Designing a nanobody against a DUF559 domain-containing protein

This site poses a problem of mixed chemistry. The target, a DUF559 domain-containing protein from Thiotrichales, presents aromatic and aliphatic side chains on helices, alongside acidic groups and a β-strand. A binder has to cover the oily patches while offering hydrogen-bond partners to the polar groups it takes out of water.

Target sequence: MYPWDKLPQNNRLKVYARELRKSGNLSEVLLWQELKAKQLLGFKFDRQKIIGHYIVDFYCHSLGVVIEVDGYSHDFKVAYDAERESYLRQYQLQVIHILDQDVKRNLQGVMDYLKCVLAFRLQSIDGRYMPRI

Starting nanobody (VHH, 122 residues): QVQLQESGGGLVQAGGSLRLSCAAAGRTFLIDGMGWFRQAPGKEREFVGTMRLIIGSTYYADSVKGRFIISRDNAKNTVYLQMNSLKPEDTAVYYCAAARLGSGGTGRPDYWGQGTQVTVSS

Predicted starting complex, target first:
Amino acid sequence: MYPWDKLPQNNRLKVYARELRKSGNLSEVLLWQELKAKQLLGFKFDRQKIIGHYIVDFYCHSLGVVIEVDGYSHDFKVAYDAERESYLRQYQLQVIHILDQDVKRNLQGVMDYLKCVLAFRLQSIDGRYMPRI
Amino acid sequence: QVQLQESGGGLVQAGGSLRLSCAAAGRTFLIDGMGWFRQAPGKEREFVGTMRLIIGSTYYADSVKGRFIISRDNAKNTVYLQMNSLKPEDTAVYYCAAARLGSGGTGRPDYWGQGTQVTVSS
Repeated sequence: MYPWDKLPQNNRLKVYARELRKSGNLSEVLLWQELKAKQLLGFKFDRQKIIGHYIVDFYCHSLGVVIEVDGYSHDFKVAYDAERESYLRQYQLQVIHILDQDVKRNLQGVMDYLKCVLAFRLQSIDGRYMPRI
Repeated sequence: QVQLQESGGGLVQAGGSLRLSCAAAGRTFLIDGMGWFRQAPGKEREFVGTMRLIIGSTYYADSVKGRFIISRDNAKNTVYLQMNSLKPEDTAVYYCAAARLGSGGTGRPDYWGQGTQVTVSS
């Protein structure tokens, strides 16, 4: 059993999450077209997944992975929400940050990168949380 | 663990050029971004630029765009900072930084080098 098998739910956010799925920005739409239908290494991703107080861009339950599409500010500081990050990490979720500009400029490179990160994550959790024989 | 070692710092006259190097050693498969920060005396450390190692994109602070170029040696775990048209205000300790897979680049560095001094005289 993984630490993320039972994530907190929040019914109040269901309507808002549904609206976000209908109106995602360009980078989220582009990335979803590559993630949907188990296209990426056979893993299932959910869009706009509710986890407690937060709605995350993409979520893979089998890996305990969250993907967040971030923008950069003028001075190249990523808007970093330490409270959000800490909240998600308490469930041992890996939060993968993808730059909006990279999705728009080099989607294939982003997908190659995700294959690497997800493969590493799978190896990491297999050695840590796999049922032992 | 990943260790970073900068080299190439020194004294140069205004209008000149320098090339900094940052060699990564150890478990280098854990990093997906390498970049540069700098800190002038009495000032906060500031972002200079970064390269995404797998994706290949580069990003620069406005103050150095067009003058500084980040490149890499694919055969080595080494990233370079080519600094051209140097100004006295570029005087600082330059730090190499690296970010782990999934971090989105060097906005939140996980590893730091020791720093190398660059001094630009007028």

Nothing here is measured by experiment: structures and binding outcomes are all computed predictions. Residues are numbered sequentially along each chain, without an antibody numbering scheme.

In the starting model, binder F29 and L30 in CDR1 rest against target F120. CDR2 gathers around target D102 and Y113, CDR3 pairs with the backbone of target H97, and framework residue F47 meets target F76. Each design is built from the best so far, called the reference, and compared with it.

1. If the binder undergoes R52→Y in CDR2, its complex with the target is predicted to form about as readily as before. Arginine makes a salt bridge with target D102, whereas tyrosine leans on target L99. Elsewhere, binder Y59 leaves target F76, while the gains include a salt bridge from binder R108 to target D70. These effects may cancel, and the starting design remains the reference.

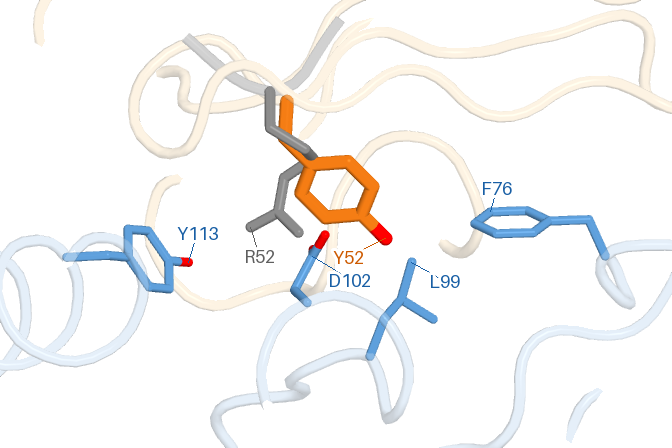
Binder R52→Y, with the old side chain gray, the new one orange, and target F76, L99, D102 and Y113 blue. Dashes in these pictures mark polar contacts in a single prediction; the text follows the consensus of the predictions, so the two can differ.

2. Given G102→V/G107→A in CDR3, the variant is expected to fall far short of the reference in binding. Binder G102 hydrogen-bonds through its backbone to target H97 and Y113, while G107 has no stable contact. The variant cannot be placed reliably on the target. Replacing glycines may restrict the shapes the loop can take, but neither change can be singled out.

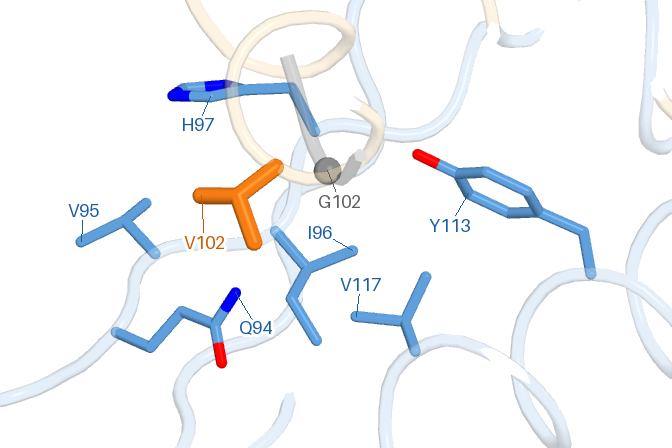
Binder G102→V, laid onto the earlier design's pose, near target Q94, I96, H97 and Y113.

3. The S57→L/G104→R variant is predicted to be a far worse binder than the reference. S57 in CDR2 hydrogen-bonds to target D102, and G104 in CDR3 only grazes target H97, L99 and Y113. Leucine lacks a hydroxyl and arginine needs much more room than glycine, so either could be responsible. No dependable pose emerges to settle the matter.

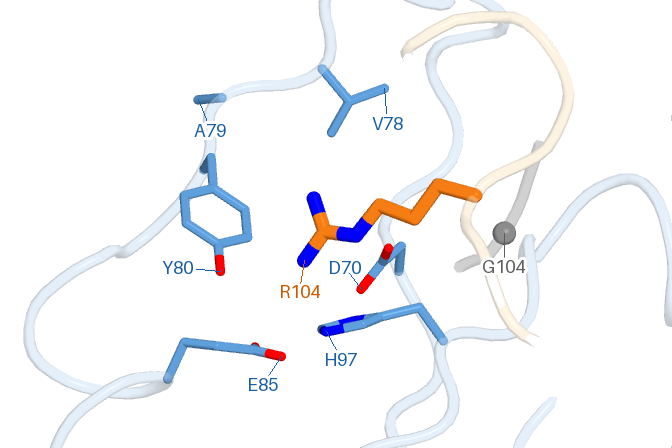
Binder G104→R with target D70, Y80, E85 and H97.

4. Consider the binder carrying R108→G in CDR3, which roughly matches the reference in predicted binding. Arginine lies against target Y80, while glycine just brushes target F76. Binder D32 loses its hydrogen bond to target Y113 and binder Y59 loses some packing, but binder I54 and T106 pick up target D112 and H97, respectively. The arginine appears dispensable, though the change is not kept.

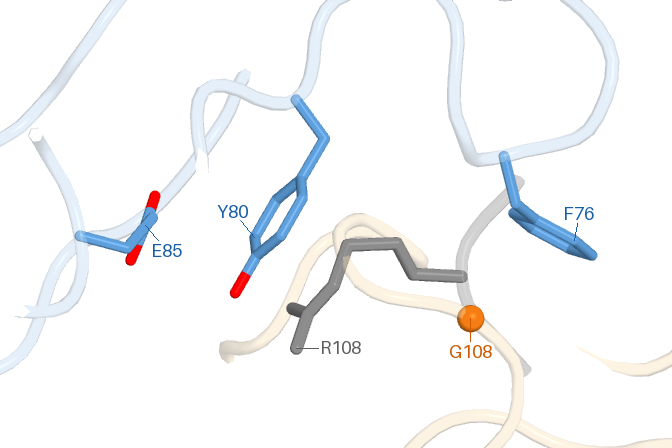
Binder R108→G with target F76, Y80 and E85.

5. If the binder undergoes A99→S in CDR3, the complex is predicted to form more readily. Neither alanine nor serine touches the target consistently, so the contacts do not explain the gain. An effect of the hydroxyl on the loop's own shape is one possibility. This design becomes the reference.

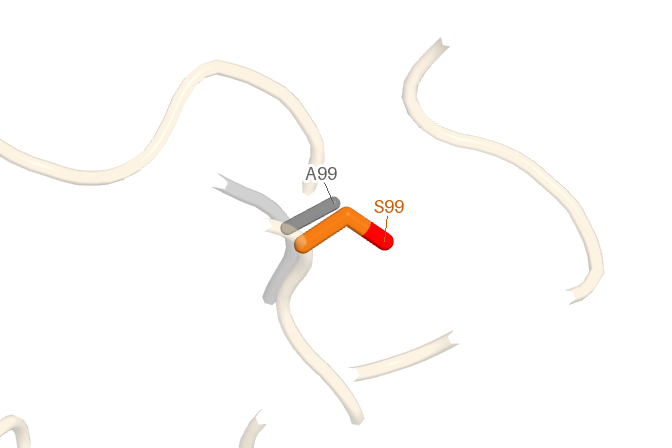
Binder A99→S, with no target residue close enough to draw.

6. Given I55→Y/R108→V, the variant is expected to bind far less well than the reference. I55 in CDR2 nestles among target D102, V110 and Y113, with a backbone hydrogen bond to target N106. Tyrosine adds a hydrogen bond to target D102 and reaches G109, but gives up V110 and N106. Binder V108 has no lasting contact. Since glycine is tolerated at 108, position 55 is the likelier cause, although this design does not isolate it.

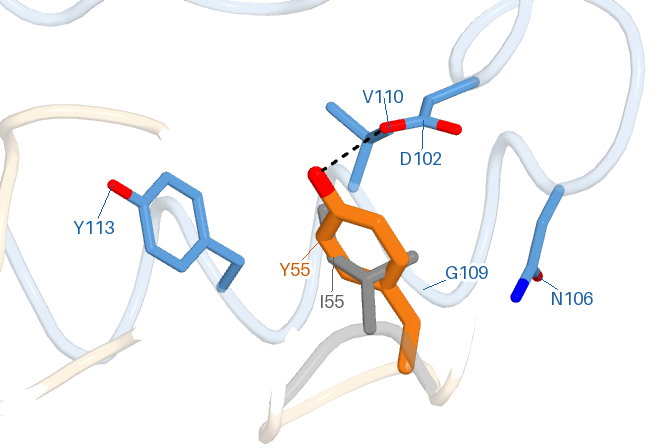
Binder I55→Y with target D102, N106, G109, V110 and Y113.

7. Against this target, the F29→S variant is modelled as a worse binder than the reference. The CDR1 phenylalanine sits against target F120, and the small, polar serine holds no contact there. Losing that ring-to-ring packing probably costs more than is recovered by a new contact between binder R52 and target L99.

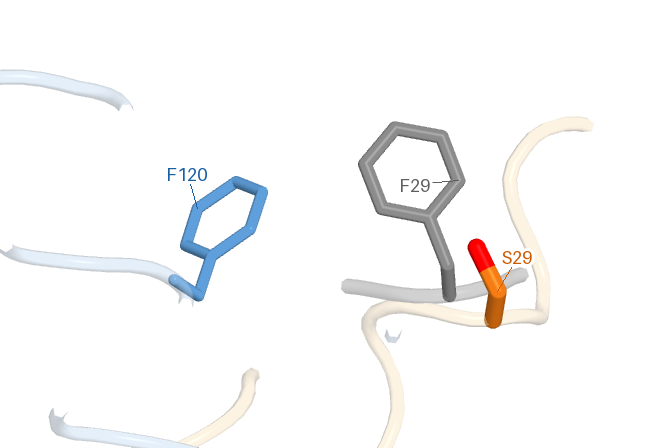
Binder F29→S with target F120.

8. Take the binder carrying G102→Y, which is predicted to underperform the reference. The backbone hydrogen bonds to target H97 and Y113 survive, and the ring adds packing against target Q94, I96 and V117. The contacts alone therefore do not account for the decline. Glycine may permit a backbone shape that becomes strained once a side chain is present.

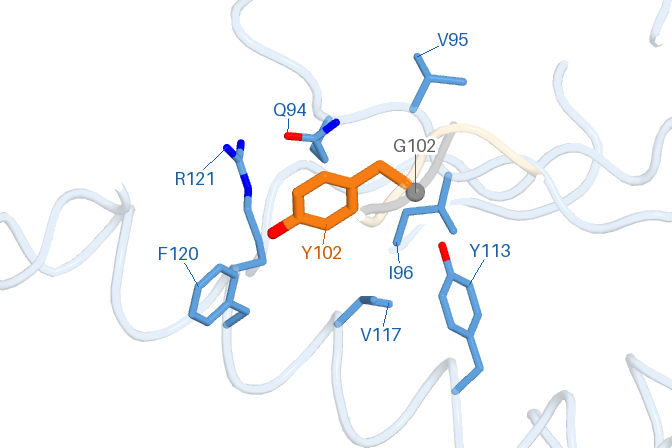
Binder G102→Y with target Q94, I96, Y113, V117 and F120.

9. If the binder undergoes G107→F, its complex is expected to form more readily. Glycine has no regular partner, whereas phenylalanine reaches target F76, and binder I55 also gains contact with target G109. Burying one aromatic ring against another plausibly supplies the benefit. The new reference carries A99→S/G107→F.

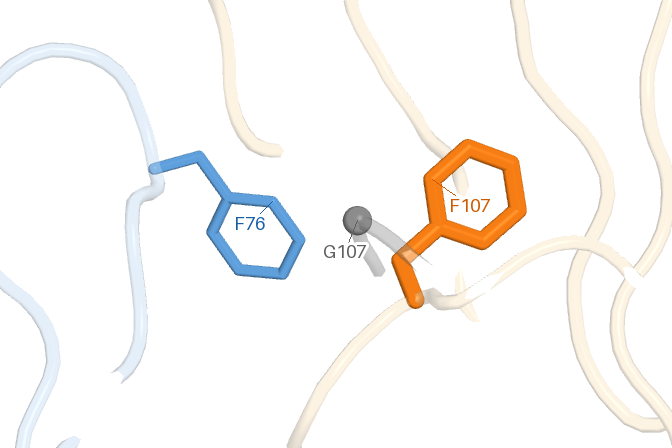
Binder G107→F beside target F76, with the old binder laid onto the new pose.

10. Given F107→Y, the variant is expected to fall short of the reference in binding. The ring still meets target F76 and now touches target V78 too, while framework residue D62 loses its packing with target H74. The only chemical addition is a hydroxyl, which may be costly to remove from water when it finds no hydrogen-bond partner on the target.

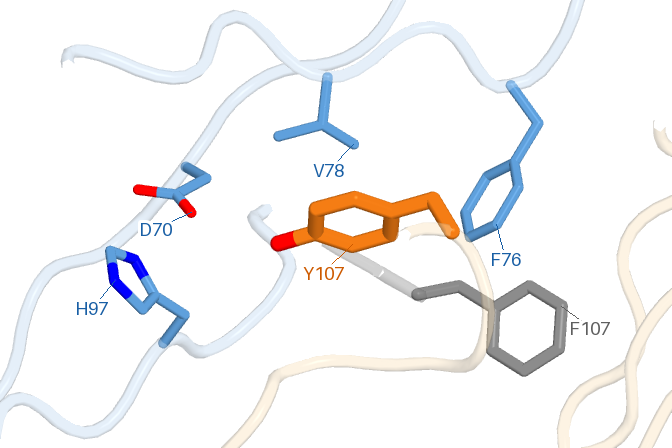
Binder F107→Y with target D70, F76, V78 and H97.

11. The Y59→R variant is predicted to be a worse binder than the reference. This CDR2 tyrosine spans target Y72, F76, L99, Q101 and D102, and hydrogen-bonds to D102. Arginine merely skims L99. The pose shifts, separating binder F29 from target F120 and binder F47 from target F76, and breaking the salt bridge of binder R52. A positive charge seems a poor substitute for the ring, even beside an aspartate.

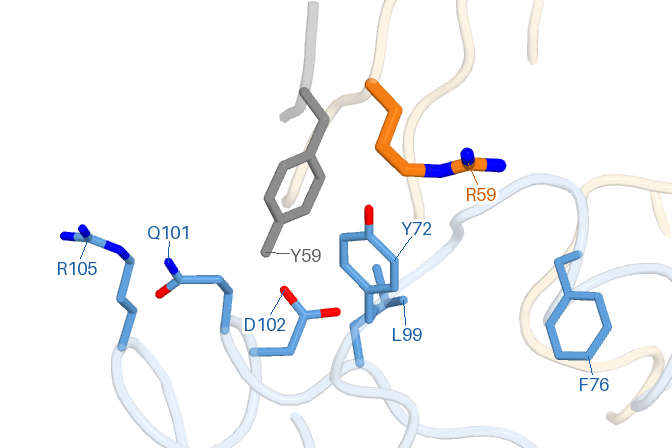
Binder Y59→R with target Y72, F76, L99, Q101 and D102.

12. Now take the binder carrying I55→L, which greatly underperforms the reference in predicted binding. Leucine keeps target D102, G109 and V110, but loses the packing with Y113 and the backbone hydrogen bond to N106. Packing also lapses between binder Y59 and target D102, and between binder F107 and target F76. Leucine and isoleucine are isomers, so this spot appears sensitive to where the side chain branches.

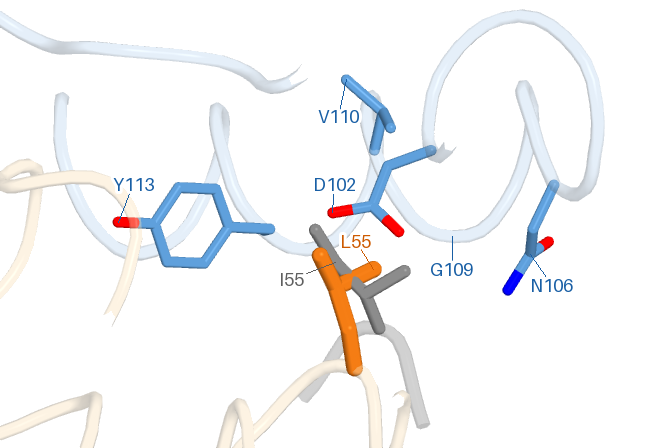
Binder I55→L with target D102, N106, G109, V110 and Y113.

13. If the binder undergoes S57→P, the complex is predicted to form far less readily. Serine's hydroxyl bonds to target D102, and the proline variant has no trustworthy placement. Proline removes the hydroxyl and also constrains the backbone, so the cause could be the missing bond, a distorted CDR2, or both.

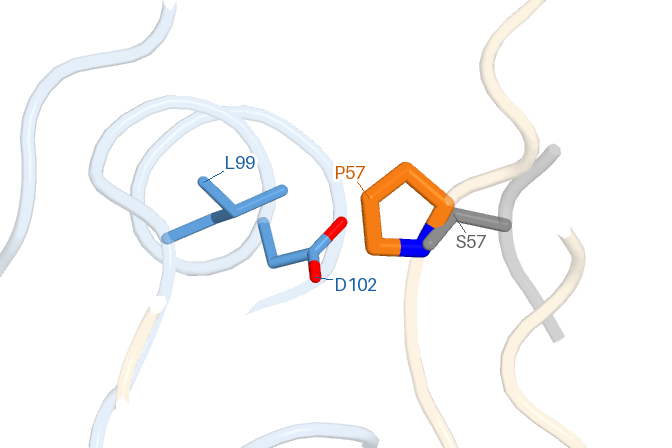
Binder S57→P, laid onto the earlier design's pose, near target L99 and D102.

14. Given I55→K/T106→Q, the variant is expected to trail the reference by a wide margin in binding. Lysine brings a charge to the spot where isoleucine meets target V110 and Y113. Binder T106 makes only glancing contact with target D70 and F76. The new pose is too uncertain to interpret, and although the leucine result casts suspicion on position 55, glutamine may contribute.

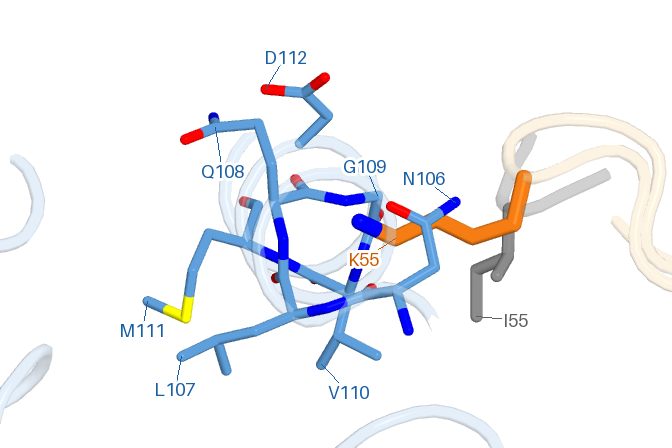
Binder I55→K, laid onto the earlier design's pose, near target N106, G109, V110 and D112.

15. Against this target, the S57→K/G102→I variant is computed to be a far worse binder than the reference. It replaces the serine bonded to target D102 and the glycine paired with target H97, and no convincing pose results. Each position has already responded poorly to a single change, so added bulk at either could be the cause.

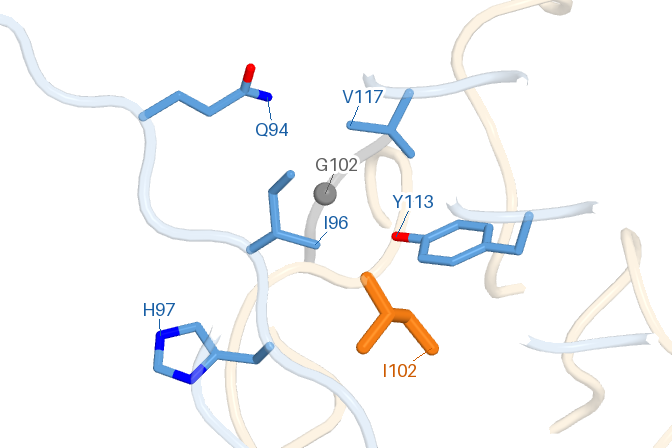
Binder G102→I, laid onto the earlier design's pose, near target Q94, I96, H97 and Y113.

16. Consider the binder carrying R52→E, which is predicted to roughly match the reference. The salt bridge to target D102 gives way to packing against target Y113. Binder S103 gains a backbone hydrogen bond to that same tyrosine, and binder T106 settles against target L99. With both tyrosine and a reversed charge tolerated, the salt bridge appears replaceable. The reference is unchanged.

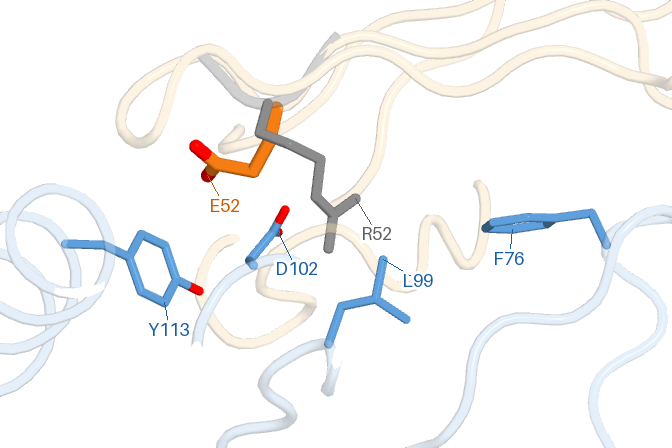
Binder R52→E with target F76, L99, D102 and Y113.

17. If the binder undergoes R52→K/S103→Y, its complex is expected to form more readily. Lysine lies along target L99 and D102 in place of the salt bridge. Where serine scarcely reaches target H97 and Y113, binder Y103 packs against H97 and pairs with its backbone. Binder G102 gives up that pairing and bonds to target Q94. Contacts of binder F29 with target F120 and binder Y59 with target Q101 are lost. A better fit along the strand may explain the gain, but neither change is tested alone. Both enter the reference.

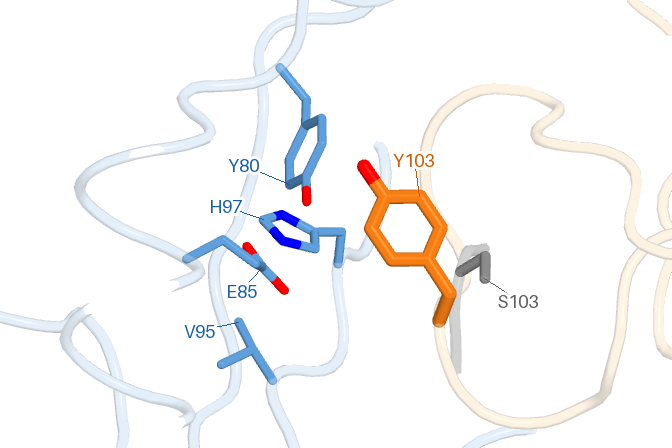
Binder S103→Y with target Y80, E85, V95 and H97.

18. Given G102→Y on this new background, the variant is expected to fall far short of the reference in binding. Glycine's backbone hydrogen bonds to target Q94 and Y113 are replaced by ring packing against target Q94 and F120. Binder L101 gains a backbone bond to target Y113, but binder L30 leaves target F120 and binder Y103 loses its pairing with target H97. The disrupted pairing may be why the predicted penalty is larger than in design 8.

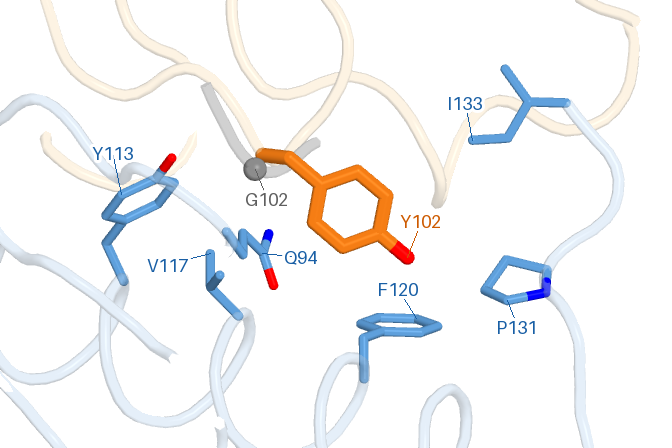
Binder G102→Y with target Q94, Y113, V117 and F120.

The best overall is design 17, which carries R52→K/A99→S/S103→Y/G107→F. It is predicted to bind far better than the starting nanobody, and its interface is modelled with confidence.

Final sequence: QVQLQESGGGLVQAGGSLRLSCAAAGRTFLIDGMGWFRQAPGKEREFVGTMKLIIGSTYYADSVKGRFIISRDNAKNTVYLQMNSLKPEDTAVYYCAASRLGYGGTFRPDYWGQGTQVTVSS

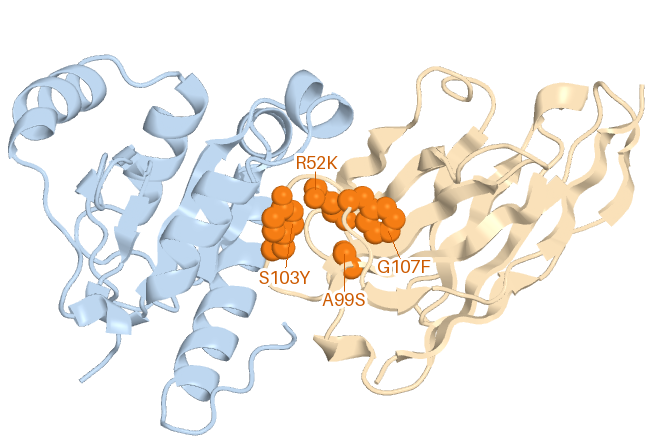
The whole final complex, with the target pale blue, the binder pale orange, and side chains that differ from the start as orange spheres.

The predictions favor a closely fitted CDR2: isoleucine at 55 against target V110 and Y113, serine at 57 bonded to target D102, and tyrosine at 59, which combines a bond to that aspartate with broad packing over target Y72, F76 and L99. Binder position 52 accepts varied chemistry, with lysine in the best design. Around these, binder D32, I54 and L101 surround target Y113, and binder L30 and L101 cover target F120, though none of these positions is varied. Phenylalanine is preferred to serine at binder position 29, at least before design 17 loses its contact.

In CDR3, the predictions favor backbone pairing with the target strand at H97, with glycine at binder position 102 and tyrosine at 103, the latter tested only together with K52. They also favor serine at 99 and phenylalanine over glycine or tyrosine at 107. That ring meets target F76 when introduced, although in the final model the steady partners of F76 are binder F47, Y59 and T106. The predictions argue against bulk at binder position 102, proline at 57, arginine at 59, and even a swap as conservative as leucine at 55.